# Nanobody variants against a CYTH domain-containing protein

Target, a CYTH domain-containing protein: MKHEYEAKFLAVDVAGLQNKLSALNAVQAFPRTLLTRKIFENDSLDGGAWIRLRDEGTRSTLTLKQVTDATTIDGTKEIETEVTDLHAMADILRRVGLTEVRYQENYREEWRLGEVAFDFDTWPDLPTFLEIEGPDEASVRQAAALLDLDYSEARFGSVDEIYKSESGRDILAEPTLLFSEAEKPKDASPTAQDR

Starting nanobody, numbered sequentially rather than by an antibody scheme: QWQLVESGGGLVQAGGSLRLSCTASGFEYEILLMGWYRQTAGNEREWVAFIPSRGKIDYADSVKGRFTISRDNAKNTVYLQMNSLKPEDTAVYYCAAYVNTPDLKNHWGQGTPVTVSS

Folding the sequences together gives this model.
């Protein structure tokens, strides 16, 4: 498994950050896109580990993720690969003994500057927040500094930590995490098209 | 033709101070950020401090409160004031420039050695 170096910044000025990224000649890798995911677990996985099967619109991914320390940038590890058939992969996972435990939606808009990704993430019932992901801690800190972000405000680990800290909500106990009808733009869901 | 020229390294006793400087010249593209890294023998380079042209200064936890990075724009020079030096600060210190090129890589100086004796 490889370290994932990722920092989250809450309560950001999204338009202001988009302007800064544009001025730095960062490139929008993709516009605001609905991502959907199935989360798989079983008793054989190490503590804090799960499998994610995610529809990203133009590609689909299978990821093994593990958070060993949600308080540090290097406390998350992953293995990820692309898959061509989400339904077949979900069936394989079930037949080898994994259980689908959660289904979740989020929106993501991604920008890139060199090897660093900047993701504007919107999850149900949360304001949009920024994720910065890079090849090492120094690259993530460097990117935050360029955007005039306070790195002492950085959050680590998975989004469940944000729900816990901001609202006391335990999304790990929720079988679904979906946008309400009032939050959904019409005709935006790539997975709704598969029906 | 670009250059990053470090100076100010040397031998100092524990508890002492040094001031490193790095002068940038000959860059065709905008320098987005300058900083300092350090390296001990057999280890990877470790970042120390960043100073962006715009934005927030940042420090590694191991040097916070002891080291101060600053800039003189008229001289195209970045400084690292190192106070309360410890033997574990012994390393070769490298100036780095993060330049707005299509490949967005750090550009490195040759390094200036710092030895902190106990």
């Amino acid at each position: 498994m490889k370290h994932e170096y990722e920092a989250k910044f809450l309560a950001v000025d999204v338009a202001g950050l988009q302007n800064k990224l544009s001025a730095l000649n960062a490139v929008q890798a993709f516009p605001r896109t609905l991502l959907t995911r199935k989360i798989f677990e079983n008793d054989s996985l190490d503590g804090g580990a799960w499998i994610r099967l995610r529809d990203e619109g133009t590609r689909s991914t299978l990821t093994l993720k593990q958070v060993t320390d949600a308080t540090t940038i290097d406390g998350t590890k992953e293995i990820e690969t692309e898959v061509t058939d989400l339904h077949a992969m979900a069936d394989i996972l079930r037949r080898v003994g994994l259980t689908e435990v959660r289904y979740q939606e989020n929106y993501r808009e991604e920008w890139r500057l060199g090897e660093v990704a900047f993701d504007f993430d919107t999850w149900p019932d949360l304001p949009t927040f920024l994720e910065i992901e890079g090849p090492d801690e120094a690259s993530v800190r460097q990117a935050a500094a360029l955007l005039d972000l306070d790195y002492s405000e950085a959050r680590f680990g998975s989004v469940d930590e944000i729900y816990k800290s901001e609202s006391g909500r335990d999304i790990l106990a929720e079988p679904t995490l979906l946008f309400s009808e009032a939050e959904k733009p019409k005709d935006a869901s790539p997975t709704a098209q598969d029906r | 033709q670009w250059q990053l020229v470090e100076s100010g390294g040397g031998l100092v006793q524990a508890g002492g101070s040094l001031r490193l400087s790095c002068t940038a010249s000959g860059f065709e593209y905008e320098i987005l950020l300058m900083g300092w890294y350090r390296q001990t023998a057999g280890n990877e380079r470790e970042w120390v401090a960043f100073i962006p042209s715009r934005g927030k200064i940042d420090y590694a936890d191991s040097v916070k409160g002891r080291f101060t990075i600053s800039r003189d724009n008229a001289k195209n020079t970045v400084y690292l004031q190192m106070n309360s030096l410890k033997p574990e600060d012994t390393a070769v210190y490298y100036c780095a420039a993060y330049v707005n090129t299509p490949d967005l890589k750090n550009h490195w100086g040759q390094g200036t050695p710092v030895t902190v004796s106990s």

All structures and binding outcomes here are computed predictions, not measurements.

## L33->Y

The binder's L33, in CDR1, rests against the target's helical residues Q142 and L146. With L33->Y, binding is expected to decrease relative to the starting design.

The model cannot place this variant reliably, which suggests that tyrosine is too bulky for the space leucine fills. The starting design remains the current lead.

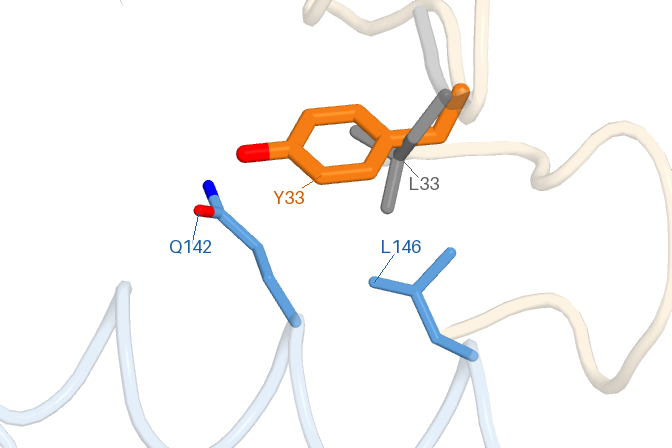
L33->Y beside target Q142 and L146, with the old side chain in gray, the new one in orange and target residues in blue. Here and below, any dashes link polar atoms that lie close in one sampled model; the description keeps to bonds found in a majority of the models.

## N100->V

In CDR3, N100 only grazes target L24 and N25. If N100->V were made, predicted binding would be greatly improved.

Valine settles against both residues, probably because its nonpolar branches suit L24 better than a polar amide does. Elsewhere, binder L104 reaches target S139 and Q142, and binder N106 hydrogen-bonds to Q142. Binder L32 eases away from target L24, and binder K56 from target D148 and L149. This design becomes the current lead.

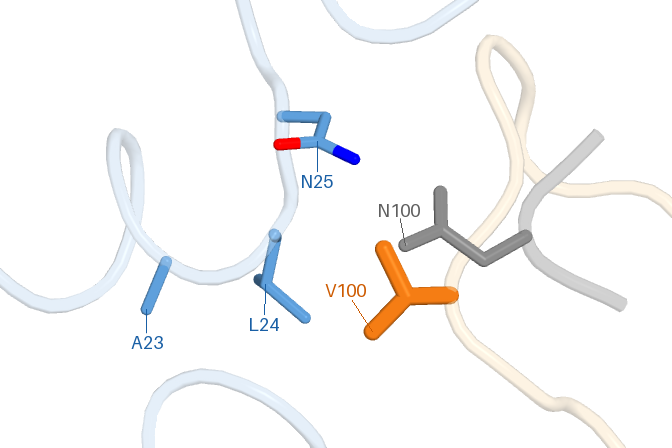
N100->V with target A23, L24 and N25.

## L104->F

CDR3 residue L104 lies against target L113, S139 and Q142. When L104->F is tried, binding rises, per the model.

Phenylalanine keeps those neighbors and adds target V116, A143 and L146. The larger ring appears to fill a mostly hydrophobic pocket between strand and helix. F104 joins V100 in the current lead.

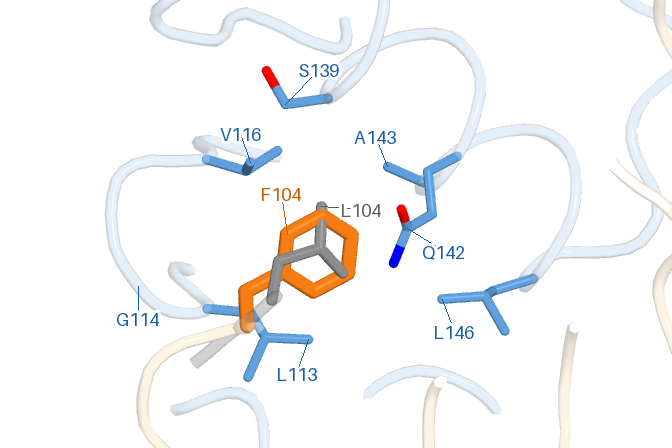
L104->F among target L113, G114, V116, S139, Q142, A143 and L146.

## R54->Y, G55->Q and Y98->H

In CDR2, R54 skims target A145 and D148, and G55 skims D148. In CDR3, Y98 leans on target L146. The computed binding call for R54->Y, G55->Q and Y98->H together is a large loss.

No dependable complex emerges. Histidine may be too polar for L146, or the CDR2 turn may need glycine's flexibility, but the effects cannot be separated. The current lead stands.

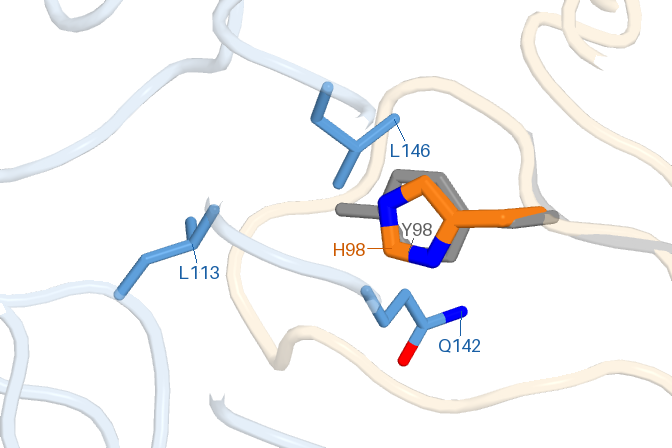
Y98->H with target L113, Q142 and L146.

## Y98->D

This design changes only binder Y98, whose ring meets target L146. Swap in aspartate and the nanobody is predicted to end up a much weaker binder.

Its position on the target becomes uncertain. A likely cost is putting a negative charge beside a hydrophobic side chain, where it is poorly solvated. The change is dropped.

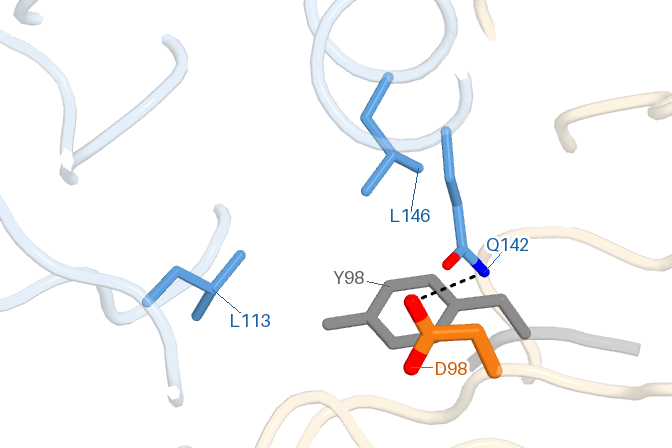
Y98->D with target L113, Q142 and L146.

## T101->L

T101, in CDR3, has only faint contact with target L113. Once T101->L is included, binding is expected to decrease sharply relative to the current lead.

Leucine merely brushes target N25, while binder P52 closes on target A145. These contacts do not explain so large a loss. The current lead keeps T101.

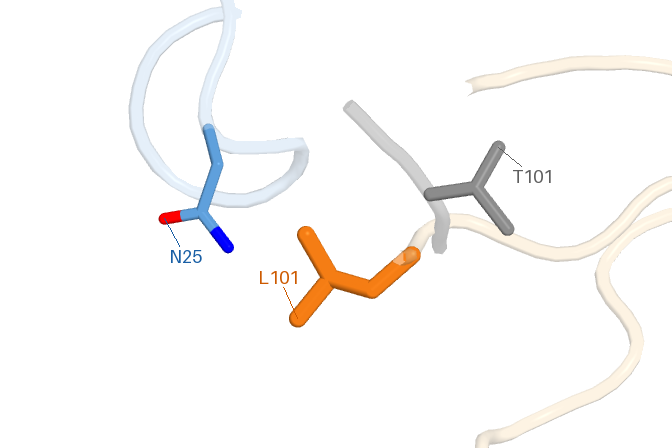
T101->L near target N25.

## L32->I, Y98->I and V100->G

CDR1 residue L32 grazes target L24 and L146. Binder Y98 rests on L146, and binder V100 on target L24 and N25. If L32->I, Y98->I and V100->G were made, modelled binding would probably be about the same.

I32 fits against L24 and L146, I98 just reaches target Q142, and the G100 backbone hydrogen-bonds to N25. Binder Y37 gains a hydrogen bond to Q142, and binder P52 meets target A145 and L146. However, binder K56 loses its salt bridge to target D150, and binder F104 leaves target S139 and A143. Gains and losses plausibly cancel, and the current lead is unchanged.

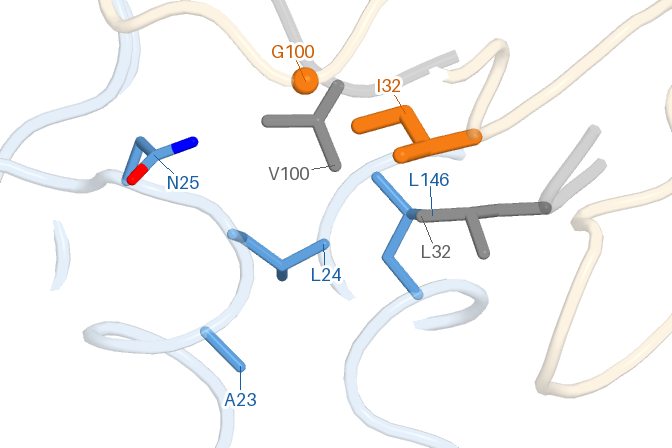
V100->G and L32->I with target A23, L24, N25 and L146.

## F50->R, K56->R and N106->E

In CDR2, F50 covers target R141 and Q142, and K56 forms a salt bridge with target D150. In CDR3, N106 hydrogen-bonds to Q142. With F50->R, K56->R and N106->E tried together, binding drops steeply, per the model.

The binding arrangement is unresolved. Replacing an aromatic ring with a positive charge next to R141 is a plausible cause, though this design does not isolate it. None of the changes is kept.

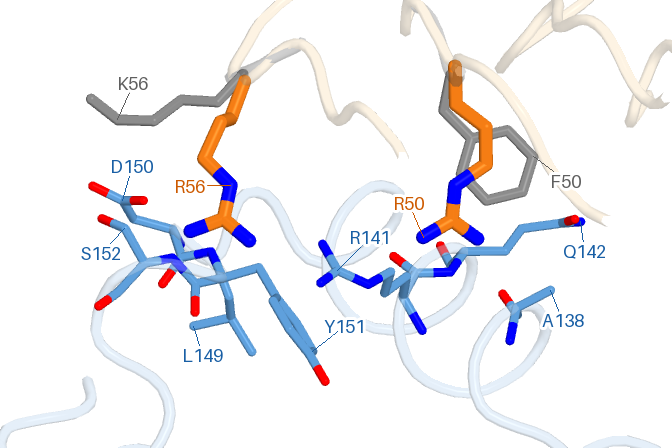
K56->R and F50->R laid onto the earlier design's pose, with target A138, R141, Q142, L149, D150, Y151 and S152.

## P52->T

P52, in CDR2, sits just within reach of target A145. The predicted binding call for P52->T is essentially no change.

Threonine and binder F50 both press against A145. Binder R54 forms a salt bridge with target D148, while binder K56 gives up its bridge with target D150. This looks like an even trade, and the current lead stays as it is.

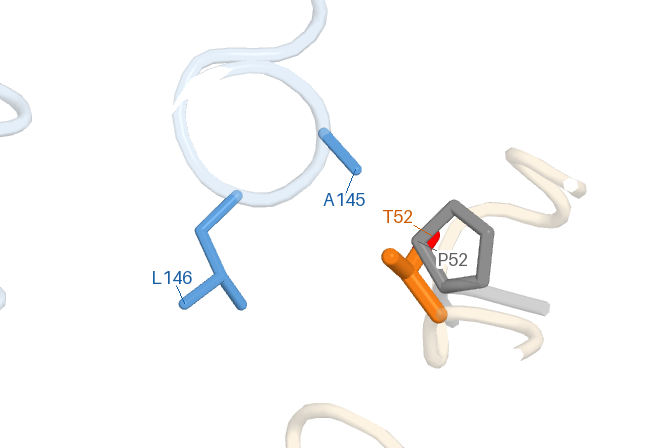
P52->T beside target A145 and L146.

## R54->Q, D58->N and F104->W

Binder R54 lightly contacts target A145 and D148, CDR2 residue D58 forms a salt bridge with target R141, and binder F104 occupies the pocket around target L113, V116 and L146. Swap in R54->Q, D58->N and F104->W, and the modelled binder ends up far weaker.

The model finds no convincing fit. Asparagine lacks the charge that pairs with R141, and tryptophan may overfill the pocket, but no single change can be blamed. The current lead is retained.

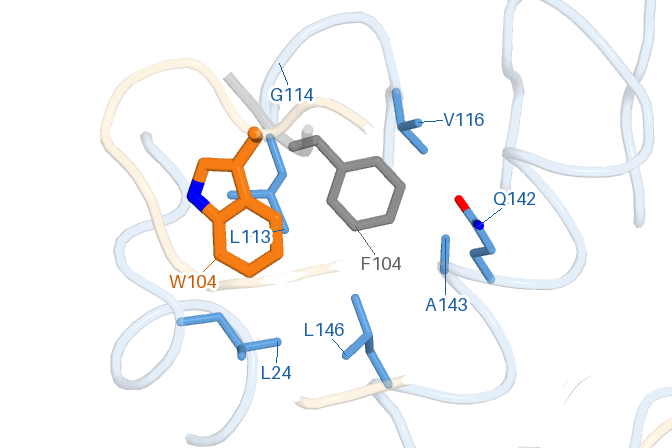
F104->W among target L24, L113, G114, V116, Q142, A143 and L146.

## L32->Y, D58->T and N106->F

Binder L32 skims target L24 and L146, binder D58 pairs with target R141, and binder N106 hydrogen-bonds to target Q142. Once L32->Y, D58->T and N106->F are combined, binding is expected to fall far below that of the current lead.

The predicted complex is too uncertain to read. Losing the salt bridge, losing the hydrogen bond and crowding by the new rings could each contribute. These changes are set aside.

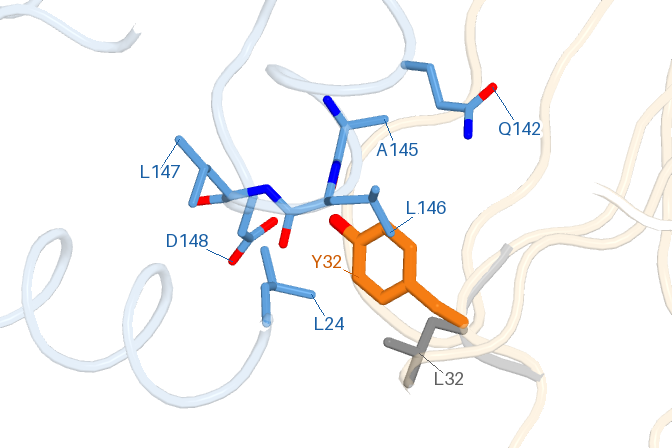
L32->Y laid onto the earlier design's pose, with target L24, Q142, A145, L146, L147 and D148.

## L32->I, Y98->V and V100->P

Binder L32 is loosely in touch with target L24 and L146, binder Y98 lies on L146, and binder V100 on target L24 and N25. If L32->I, Y98->V and V100->P were made, predicted binding would be compromised.

I32 meets L146, V98 grazes target Q142, and the P100 backbone hydrogen-bonds to N25. Binder P52 gains target A145, binder K56 shifts its salt bridge from target D150 to D148, and binder F104 loses target S139 and A143. Neither I32 nor P100 sits firmly against L24, which may account for the loss. The current lead holds.

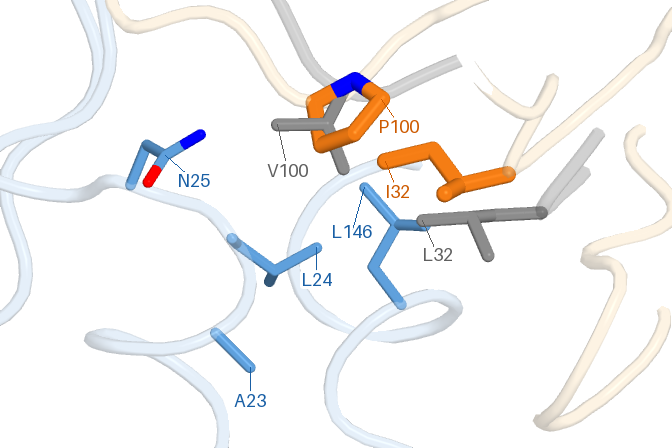
V100->P and L32->I with target A23, L24, N25 and L146.

## Y59->F

CDR2 residue Y59 lies at the fringe of the interface, near target R141. When Y59->F is tried, binding holds about steady, per the model.

Phenylalanine is just as peripheral, so the hydroxyl seems to matter little. Binder framework residue K64 comes near the likewise positive R141, with no evident net cost. The current lead keeps Y59.

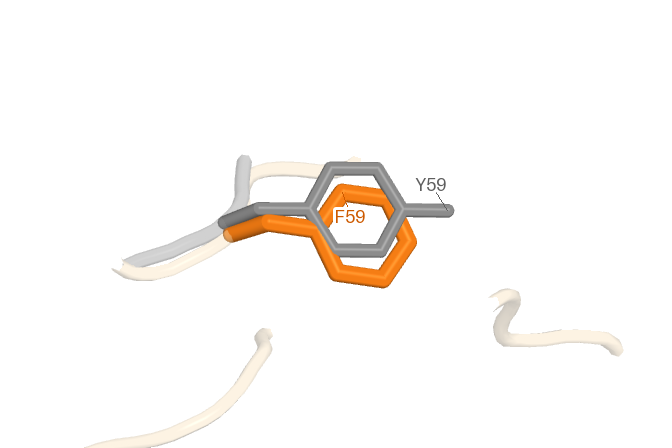
Y59->F, with no target residue close enough to be drawn.

## L32->I, P52->T and Y98->I

Binder L32 brushes target L24 and L146, binder P52 brushes target A145, and binder Y98 rests on L146. The computed binding call for L32->I, P52->T and Y98->I is a gain.

I32 nestles against L24 and L146, and T52 against A145 and L146, while I98 only skims target Q142. Binder Y37 hydrogen-bonds to Q142, binder F50 reaches A145, and binder R54 forms a salt bridge with target D148. Binder K56 lets go of target D150, and binder F104 of target S139.

P52->T alone is level in the model, as are L32->I and Y98->I alongside V100->G. The benefit therefore seems to come from the combination, perhaps through closer packing around L146 while V100 stays on L24. This design becomes the current lead.

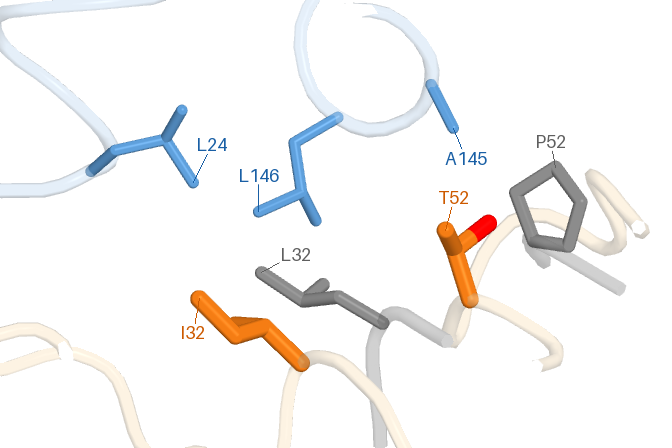
L32->I and P52->T with target L24, A145 and L146.

## L33->Y alongside I32, T52 and I98

Binder L33 still lies against target Q142 and L146. Swap in L33->Y and the nanobody is expected to end up a much weaker binder than the current lead.

Tyrosine contacts Q142 and hydrogen-bonds to it, but no longer meets L146. The polar bond apparently cannot repay the lost hydrophobic fit, consistent with the same change in the starting design. L33 stays.

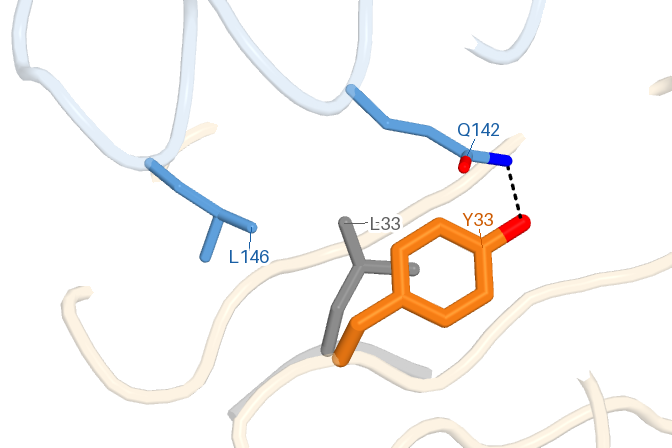
L33->Y with target Q142 and L146.

## The final design and what the target wants

The best design carries L32->I, P52->T, Y98->I, N100->V and L104->F. It has a confidently modelled interface and is predicted to bind far better than the start.

Final sequence: QWQLVESGGGLVQAGGSLRLSCTASGFEYEIILMGWYRQTAGNEREWVAFITSRGKIDYADSVKGRFTISRDNAKNTVYLQMNSLKPEDTAVYYCAAIVVTPDFKNHWGQGTPVTVSS

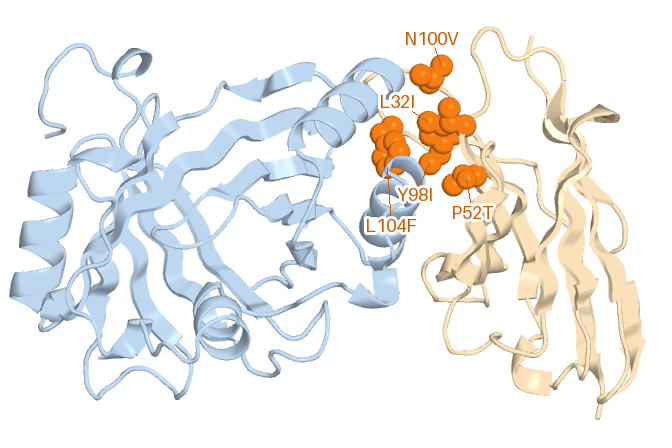
The final complex, with the target in pale blue, the binder in pale orange and side chains that differ from the start as orange spheres.

The predictions favor well-sized hydrophobic side chains in CDR3. The clearest cases are valine at binder position 100, against target L24 and N25, and phenylalanine at 104, against target L113, V116 and L146. Compact side chains at binder I32, L33 and T52 complete the packing around L146. In that company, isoleucine can replace tyrosine at 98.

Along the same target helix, the binder's aromatic W47 and F50 cover the stretch from A138 to A145. The favored design also pairs binder D58 with target R141 and binder R54 with target D148, and hydrogen-bonds binder Y37 to target Q142, though none of these contacts is tested alone.

The predictions disfavor tyrosine at binder position 33, aspartate at 98 and leucine at 101. Evidence from combined changes warns, less firmly, against a positive charge at 50, removing the acid at 58, proline at 100, tyrosine at 32 and tryptophan at 104.